# Mutations in a minibinder against a bacterial muconolactone isomerase domain

A surface that mixes greasy side chains, charges and exposed backbone asks a binder to cover nonpolar patches without stranding polar groups. Here a 92-residue minibinder faced such a site on a bacterial muconolactone isomerase domain-containing protein. All structures and binding outcomes were computed, and none was measured.

Target: MKFLIAVEPNPARQPPPEQLPQLLRAQADTLRAQLQSGKLDCVYSTGQGAGFGIADAASVEQVWERIAENPFALFWDITVTALGDPIALTEIQVRMVTAAQPVGATSRN

Starting binder: SEEEEEERLVEMLRYLLNMLKSGTLDEKQVRIMSIKVKRMLAKSEELSPEARKLLEEMRKYLKPLEPYFKKKRRRRRRRRRRGGRRRRRRRR

This is the structural model for those sequences.
């Protein structure tokens, strides 16, 4: 199952500024390791400390365990969203819409 | 240096303990902090006495909250929906 992990800085919870160099280095090491191991499919920054990644995990609990590996996790606002297959969903919707049409202009399927 | 790394760890743990004591953390942060504290304590050979003392104090504040999120996890494990809005690994 795929999960979207979206993060942004929490203004009320900032790390001590003197620890930023080591925290940034540890984050880079963690993200690199997670990409290499397949714990993350991808990760990108979106600017101003925000970012997102995709995780393939057996449960949302596993997703939170992976989030906890990041040294910035306690300083973020975090959203975890389960992801579906939009192509498969769209194909179902096409069939539903086509079946609901009352006129003979529609193709048989 | 190792001394500088230890000082930074101890300072960070004090900071996190103060955050925990403030009572402003939401369920997500409490979950993350519980995971981190358990992992650090599991590597007890790598801990200085000061770091261990701080982690044990943090665990004290986290302990009342663990039954809440364990119960929530148990309820979620029950449900596997077939044919509903949830996708199977294989499409259709």

The binder met the target mainly through its first two helices. Each mutant was built from the current lead, initially the starting binder, and compared with it.

## 1. Mutant R8M/K36Q/R91L

Binder Arg8 hydrogen-bonded to target Gln19 and Gln22, Lys36 bonded to the backbone of target Ala68 and Asn70, and Arg91 had no stable contact. The mutant was predicted to grip more tightly and became the current lead. Met8 kept the backbone bond to Gln19 and lay against both glutamines, while Gln36 kept the Ala68 bond and packed against target Ala68 and Leu74. Burying less charge may have helped, although no mutation was isolated.

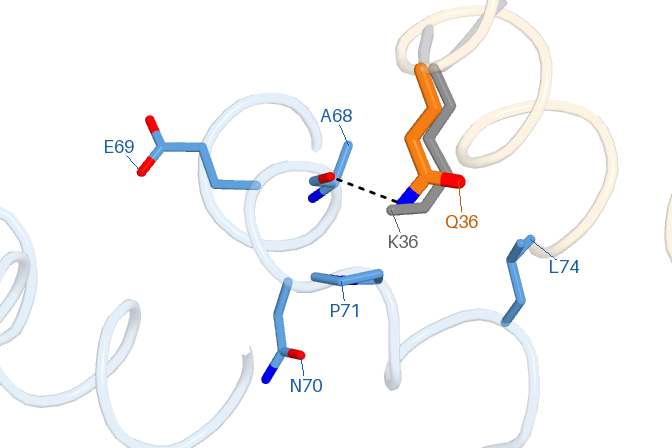
K36Q near target Ala68, Asn70 and Leu74, with the old side chain gray, the new one orange and target residues blue. Each close-up shows one of several predicted models, with close polar atoms joined by dashes; the description keeps to bonds found in a majority of the models.

## 2. Mutant M8F/Q36N

Binder Met8 rested on target Gln19 and Gln22, and Gln36 reached the target's Ala68 backbone. Predicted binding fell sharply, and no reliable complex emerged. Asparagine may have been too short for that bond, or phenylalanine too rigid for its site.

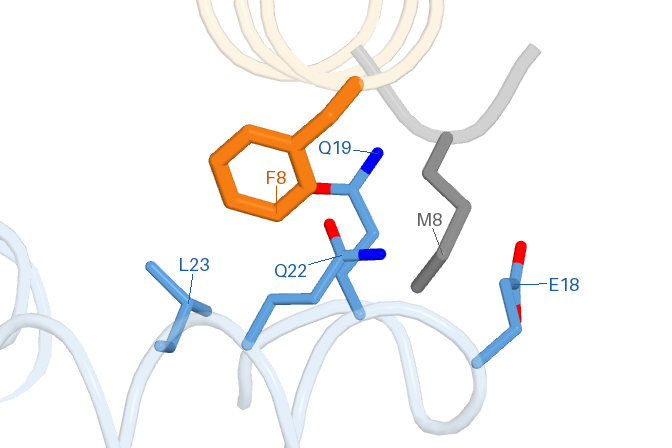
M8F beside target Glu18, Gln19, Gln22 and Leu23.

## 3. Mutant E11K/Q29R/M33Q

Binder Glu11 grazed target Gln19, Gln29 hydrogen-bonded to target Arg13 and the Leu74 backbone, and Met33 leaned on Leu74. The modelled mutant looked like a much poorer binder than the current lead. Lys11 and Gln33 kept similar contacts, but Arg29 lost both bonds and brought its positive charge close to Arg13. Repulsion was a plausible cause.

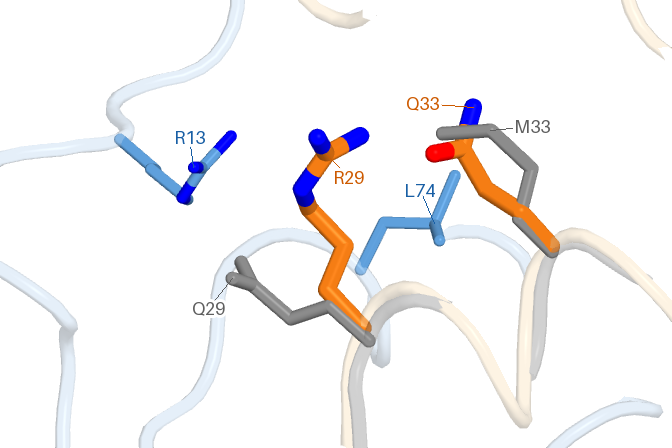
Q29R and M33Q with target Arg13 and Leu74.

## 4. Mutant E11D/Y15I/I35V/R39L

Binder Glu11 was peripheral, whereas Tyr15 bonded to the target's Gln14 backbone and covered its Pro16 and Phe75. Binder Ile35 touched target Trp64, Glu65 and Ala68, and Arg39 formed a salt bridge with Glu65. The mutations were expected to leave the binder far less able to bind. Its placement was uncertain, but the side chains of Ile15 and Leu39 could not have replaced the polar interactions.

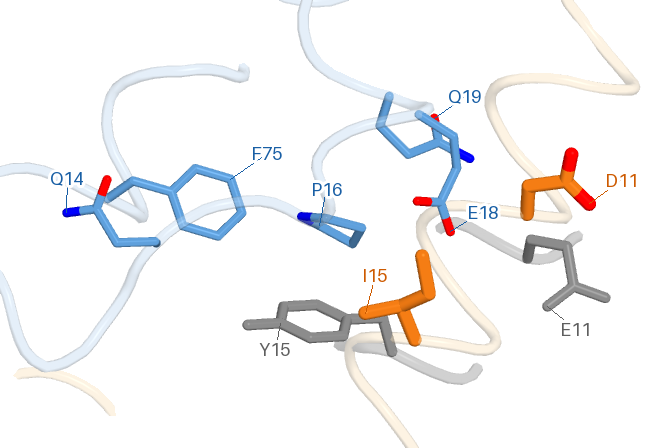
Y15I and E11D, laid onto the earlier pose, near target Gln14, Pro16, Gln19 and Phe75.

## 5. Mutant M8R/Y15H/T24V

Binder Met8 contacted target Gln19 and Gln22, Tyr15 bonded to the target's Gln14 backbone, and Thr24, in a loop, brushed target Arg13. The predicted grip was about as tight as before, and the current lead was retained. His15 preserved the bond and packed on target Pro15, Pro16 and Phe75, suggesting that a smaller polar ring could serve. Val24 gained a backbone bond to Arg13, while Arg8 lost contact with Gln22, so gains and losses may have cancelled.

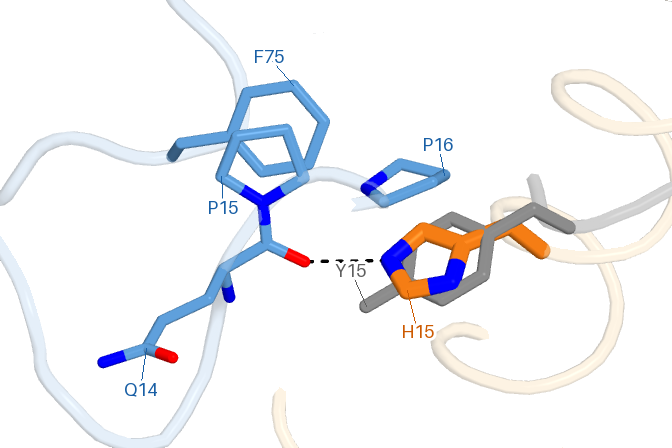
Y15H among target Gln14, Pro15, Pro16 and Phe75.

## 6. Mutant M8F/R31K/M33F/R39Q

Binder Met8, Arg31 and Met33 lay against target Gln19, Trp64 and Leu74, respectively, and Arg39 paired with target Glu65. Computed binding dropped steeply, leaving no trustworthy pose. Two rigid rings may have fitted poorly where flexible methionines had been, and neutral Gln39 could not form a salt bridge.

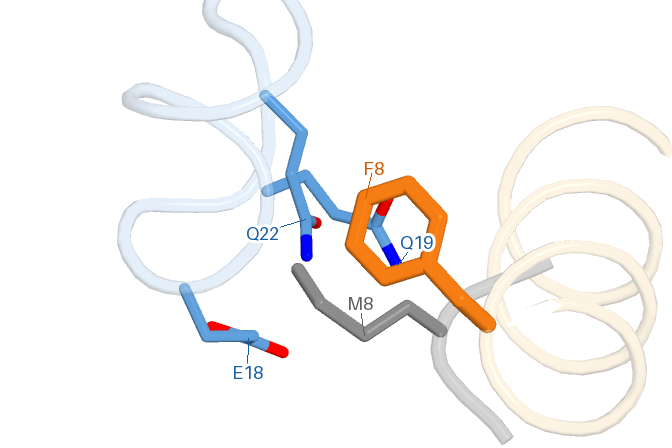
M8F near target Glu18, Gln19 and Gln22.

## 7. Mutant E11S/L16K/Q36E/R39F

Binder Glu11 made little contact, Leu16 packed on target Leu74, and Gln36 and Arg39 bonded to the target backbone at Ala68 and Glu65. The mutant was predicted to be a far worse binder and could not be placed with confidence. Lys16 would have charged a nonpolar contact, and neither the Glu36 nor the Phe39 side chain would normally donate a hydrogen bond.

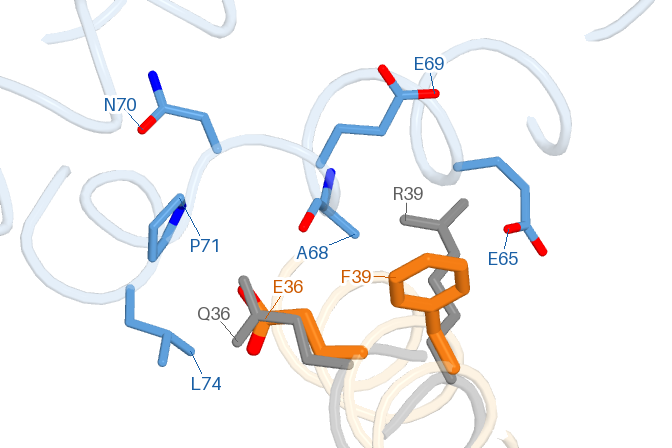
Q36E and R39F, laid onto the earlier pose, near target Glu65, Ala68 and Leu74.

## 8. Mutant M8Q/Y15H/L16Y/I35V

In the binder's first helix, Met8, Tyr15 and Leu16 touched target Gln19, Phe75 and Leu74, respectively; in the second, Ile35 touched target Trp64. The modelled ability to bind was greatly reduced, with no dependable arrangement. Since His15 had been tolerated in mutant 5, suspicion fell on the other mutations, perhaps crowding by Tyr16 or thinner packing by Val35.

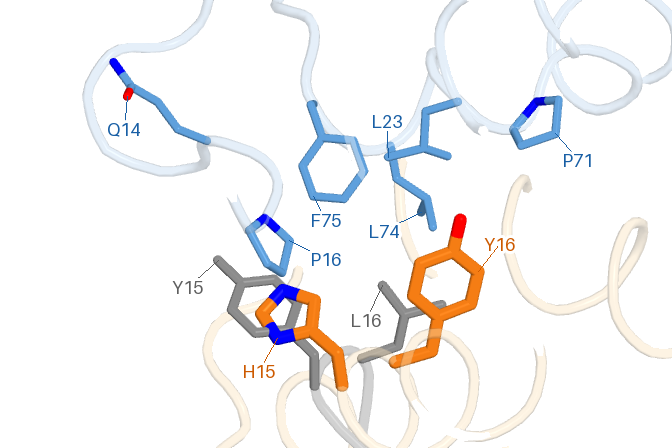
Y15H and L16Y near target Gln14, Pro16, Leu74 and Phe75.

## 9. Mutant Q29T/L41M

Binder Gln29 bridged target Arg13 and the Leu74 backbone, while Leu41 had no lasting contact. The mutant was predicted to hold the target about as firmly and was not adopted. Thr29 lost the Leu74 bond but still bonded to Arg13, and Met41 stayed off the interface. A neutral partner for Arg13 seemed sufficient here.

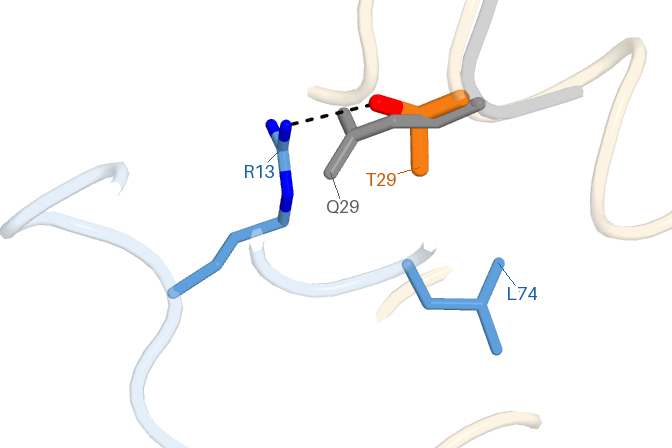
Q29T with target Arg13 and Leu74.

## 10. Mutant M12P/I35V/Q36E

Binder Met12 covered target Gln19 and Leu23, while Ile35 and Gln36 both contacted target Ala68. The calculations indicated a large decrease in binding and gave no convincing complex. Proline may have distorted the first helix, and Glu36 would have offered a negative charge to a backbone carbonyl.

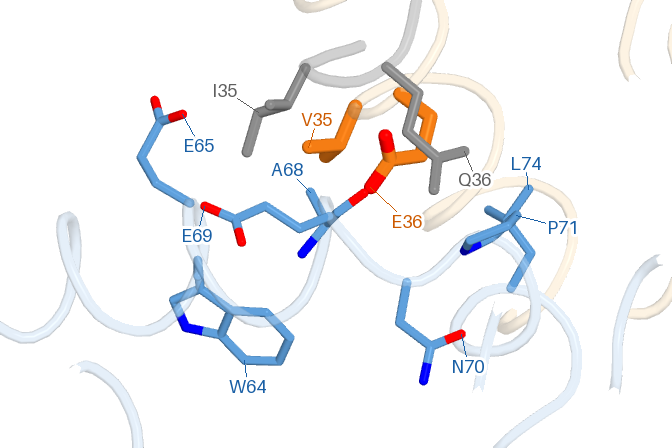
Q36E and I35V, laid onto the earlier pose, beside target Trp64, Glu65, Ala68 and Leu74.

## 11. Mutant D26E/K28F/Q29N/Q36M

Binder Asp26 formed a salt bridge with target Arg13, and Lys28 lay on target Trp64 while bonding to the Ile78 backbone. Binder Gln29 and Gln36 bonded to the target backbone at Leu74 and Ala68. In the prediction this looked like a much weaker binder, of uncertain pose. Phe28 and Met36 both lacked side-chain donors, a possible explanation.

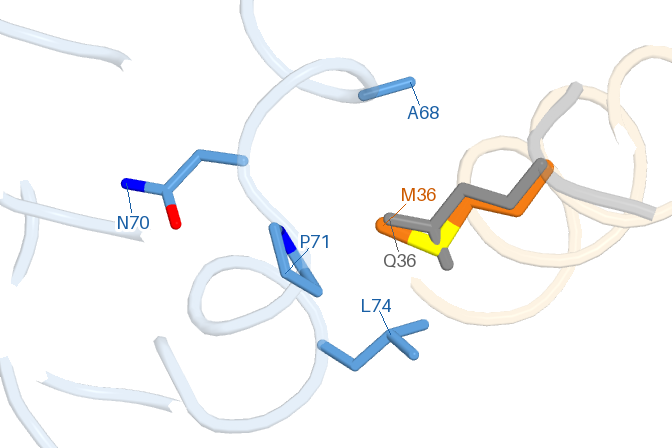
Q36M near target Ala68, Asn70, Pro71 and Leu74.

## 12. Mutant E11Q/L16E/K28L/Q36V

Binder Glu11 skimmed target Gln19, Leu16 met target Leu74, and Lys28 and Gln36 bonded to the target backbone at Ile78 and Ala68. The mutant was expected to be much less capable of binding, and its position was unresolved. It removed two donors and put a carboxylate at a greasy contact, any of which could have been costly.

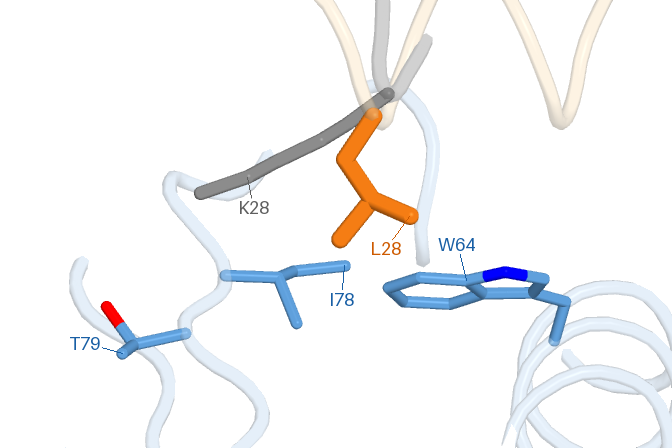
K28L beside target Trp64, Ile78 and Thr79.

## 13. Mutant I32V/M33V/Q36S

Binder Ile32 nestled among target Trp64, Ile67, Ala68, Ala73 and Leu74, with Met33 and Gln36 also touching Leu74. The predicted grip loosened greatly, and no credible pose remained. Shortening all three side chains probably left the central patch underfilled.

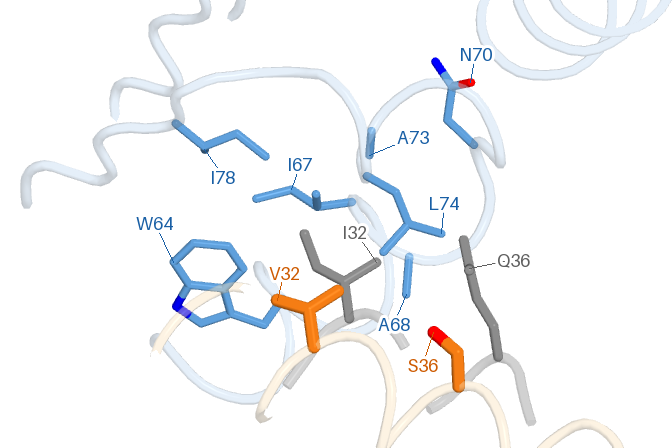
I32V and Q36S, laid onto the earlier pose, near target Trp64, Ile67, Ala68 and Leu74.

## 14. Mutant Y61D/Y68K

Binder Tyr61 and Tyr68, in the third and fourth helices, made no persistent target contact. Predicted binding increased, and this mutant became the current lead. Neither new residue engaged the target, although binder Gln36 gained a bond to the target's Asn70 backbone. Direct contacts at the mutated sites did not explain the gain.

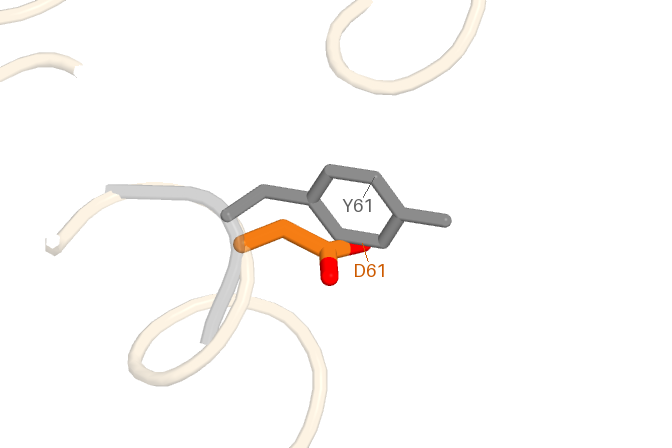
Y61D, with no target residue close enough to be drawn.

## 15. Mutant E11Q/Q29Y/Q36V

Binder Glu11 sat near the like-charged target Glu18, Gln29 bonded to target Arg13 and Leu74, and Gln36 bonded to the target backbone at Ala68 and Asn70. The modelled mutant appeared far inferior as a binder and had no reliable placement. Any relief of repulsion was perhaps outweighed by the bulk of Tyr29 or the missing donor at Val36.

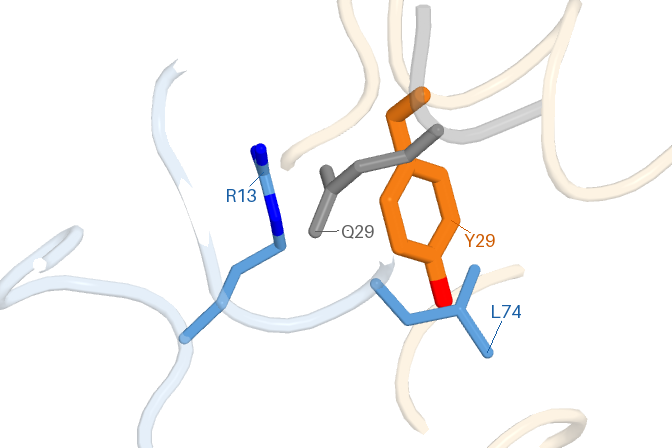
Q29Y near target Arg13 and Leu74.

## 16. Mutant E11D/Y15H/T24L/R74A

Binder Glu11 lay near target Glu18, Tyr15 engaged target Gln14, Pro16 and Phe75, Thr24 grazed target Arg13, and binder Arg74 had no stable contact. The mutations were predicted to leave the binder better able to bind, and all were carried forward.

Asp11 no longer approached Glu18, His15 kept the tyrosine's contacts, Leu24 made a backbone bond to Arg13, and Ala74 stayed clear. Binder Met12 and Leu16 gained packing on target Pro16 and Phe75, although Gln36 lost its Asn70 bond and Gln29 its Leu74 bond. Less repulsion and closer packing may have contributed, but similar changes at positions 15 and 24 had brought no net gain in mutant 5.

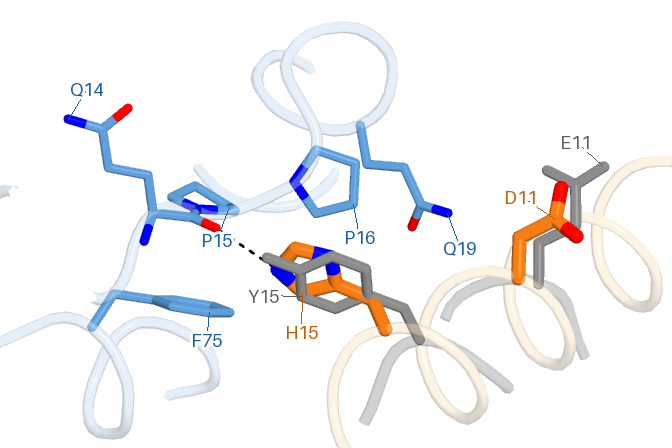
Y15H and E11D near target Gln14, Pro16, Gln19 and Phe75.

## 17. Mutant I32L/I35L

Binder Ile32 and Ile35 together covered the patch around target Trp64 and Ala68. The mutant was predicted to grip less tightly and was set aside. Leu32 lost target Leu74 and Leu35 lost Trp64, while binder Arg31 left Trp64 and Arg39 lost its salt bridge. Because leucine and isoleucine are isomers, side-chain shape probably mattered.

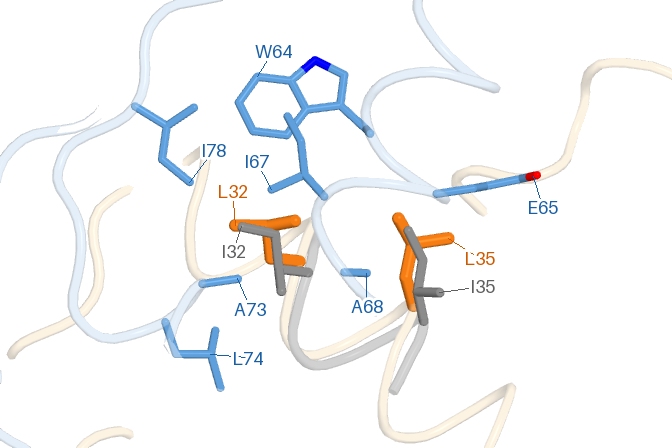
I32L and I35L among target Trp64, Glu65, Ala68 and Leu74.

## 18. Mutant Q29T/R39V

Binder Gln29 now contacted target Arg13, Leu74 and the Trp76 backbone, and Arg39 paired with target Glu65. Computed binding decreased. Thr29 retained only Arg13, Val39 had no steady partner, and binder His15 lost its bond to target Gln14. Since Q29T had been tolerated in mutant 9, losing Arg39 was the likelier cause, though the background had changed.

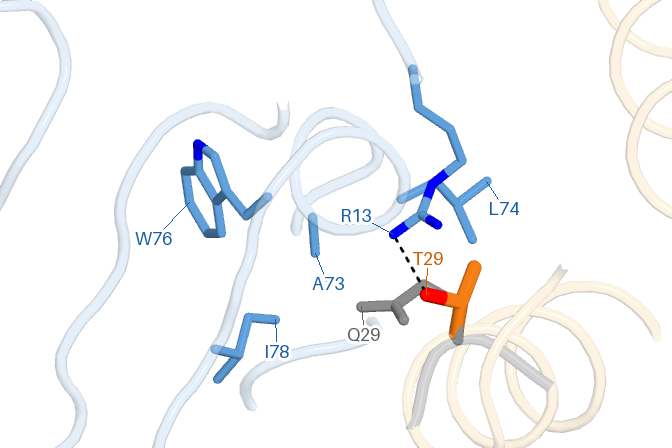
Q29T near target Arg13, Leu74 and Trp76.

## 19. Mutant K38R/E56Q

Binder Lys38 and Glu56 had no sustained target contact. The modelled mutant looked neither better nor worse than the current lead, which was kept. Both replacements also stayed off the interface, consistent with their lack of effect.

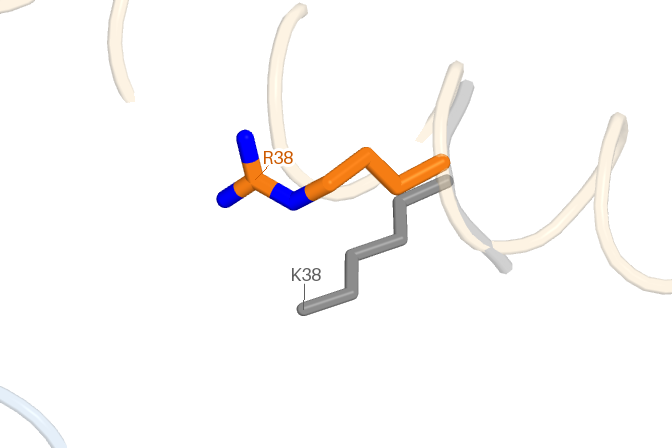
K38R, with no target residue close enough to be drawn.

## What the predictions favored

Mutant 16 was the best design overall, with a confidently modelled interface and far better predicted binding than the starting binder. It carried R8M, E11D, Y15H, T24L, K36Q, Y61D, Y68K, R74A and R91L.

Final binder: SEEEEEEMLVDMLRHLLNMLKSGLLDEKQVRIMSIQVKRMLAKSEELSPEARKLLEEMRKDLKPLEPKFKKKRARRRRRRRRGGRRRRRRLR

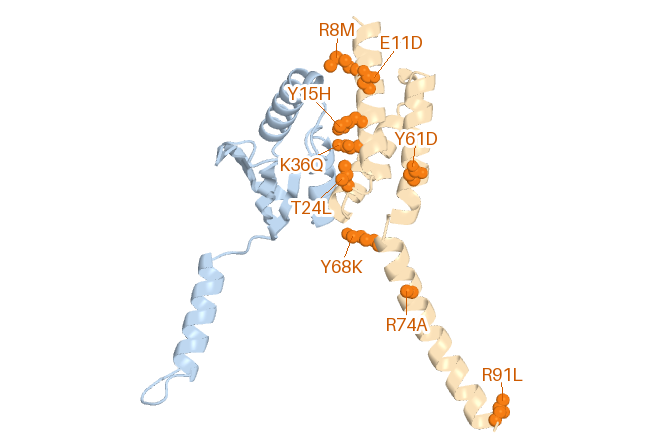
The final complex, with the target pale blue, the binder pale orange and side chains differing from the start as orange spheres.

Because mutations were always combined, individual preferences remained inferences. The predictions favored a nonpolar center, with binder Ile32 and Ile35 on target Trp64 and Ala68, Leu16 and Met33 on target Leu74, and Met8 and Met12 around target Gln19. Binder position 15 suited a ring able to hydrogen-bond, either histidine or tyrosine.

Around this center, the models favored long hydrogen-bond donors at binder positions 28, 36 and 39: lysine for the target's Ile78 backbone, glutamine for its Ala68 backbone and arginine for its Glu65. Target Arg13 was served by a neutral polar side chain at binder position 29 and the backbone of position 24. Changes to avoid, on these predictions, included positive charge facing Arg13, charge at binder position 16, phenylalanine at 8, proline at 12, smaller or differently branched residues at 32 and 35, and loss of the donors that reached the target's backbone at Ile78, Ala68 and Glu65.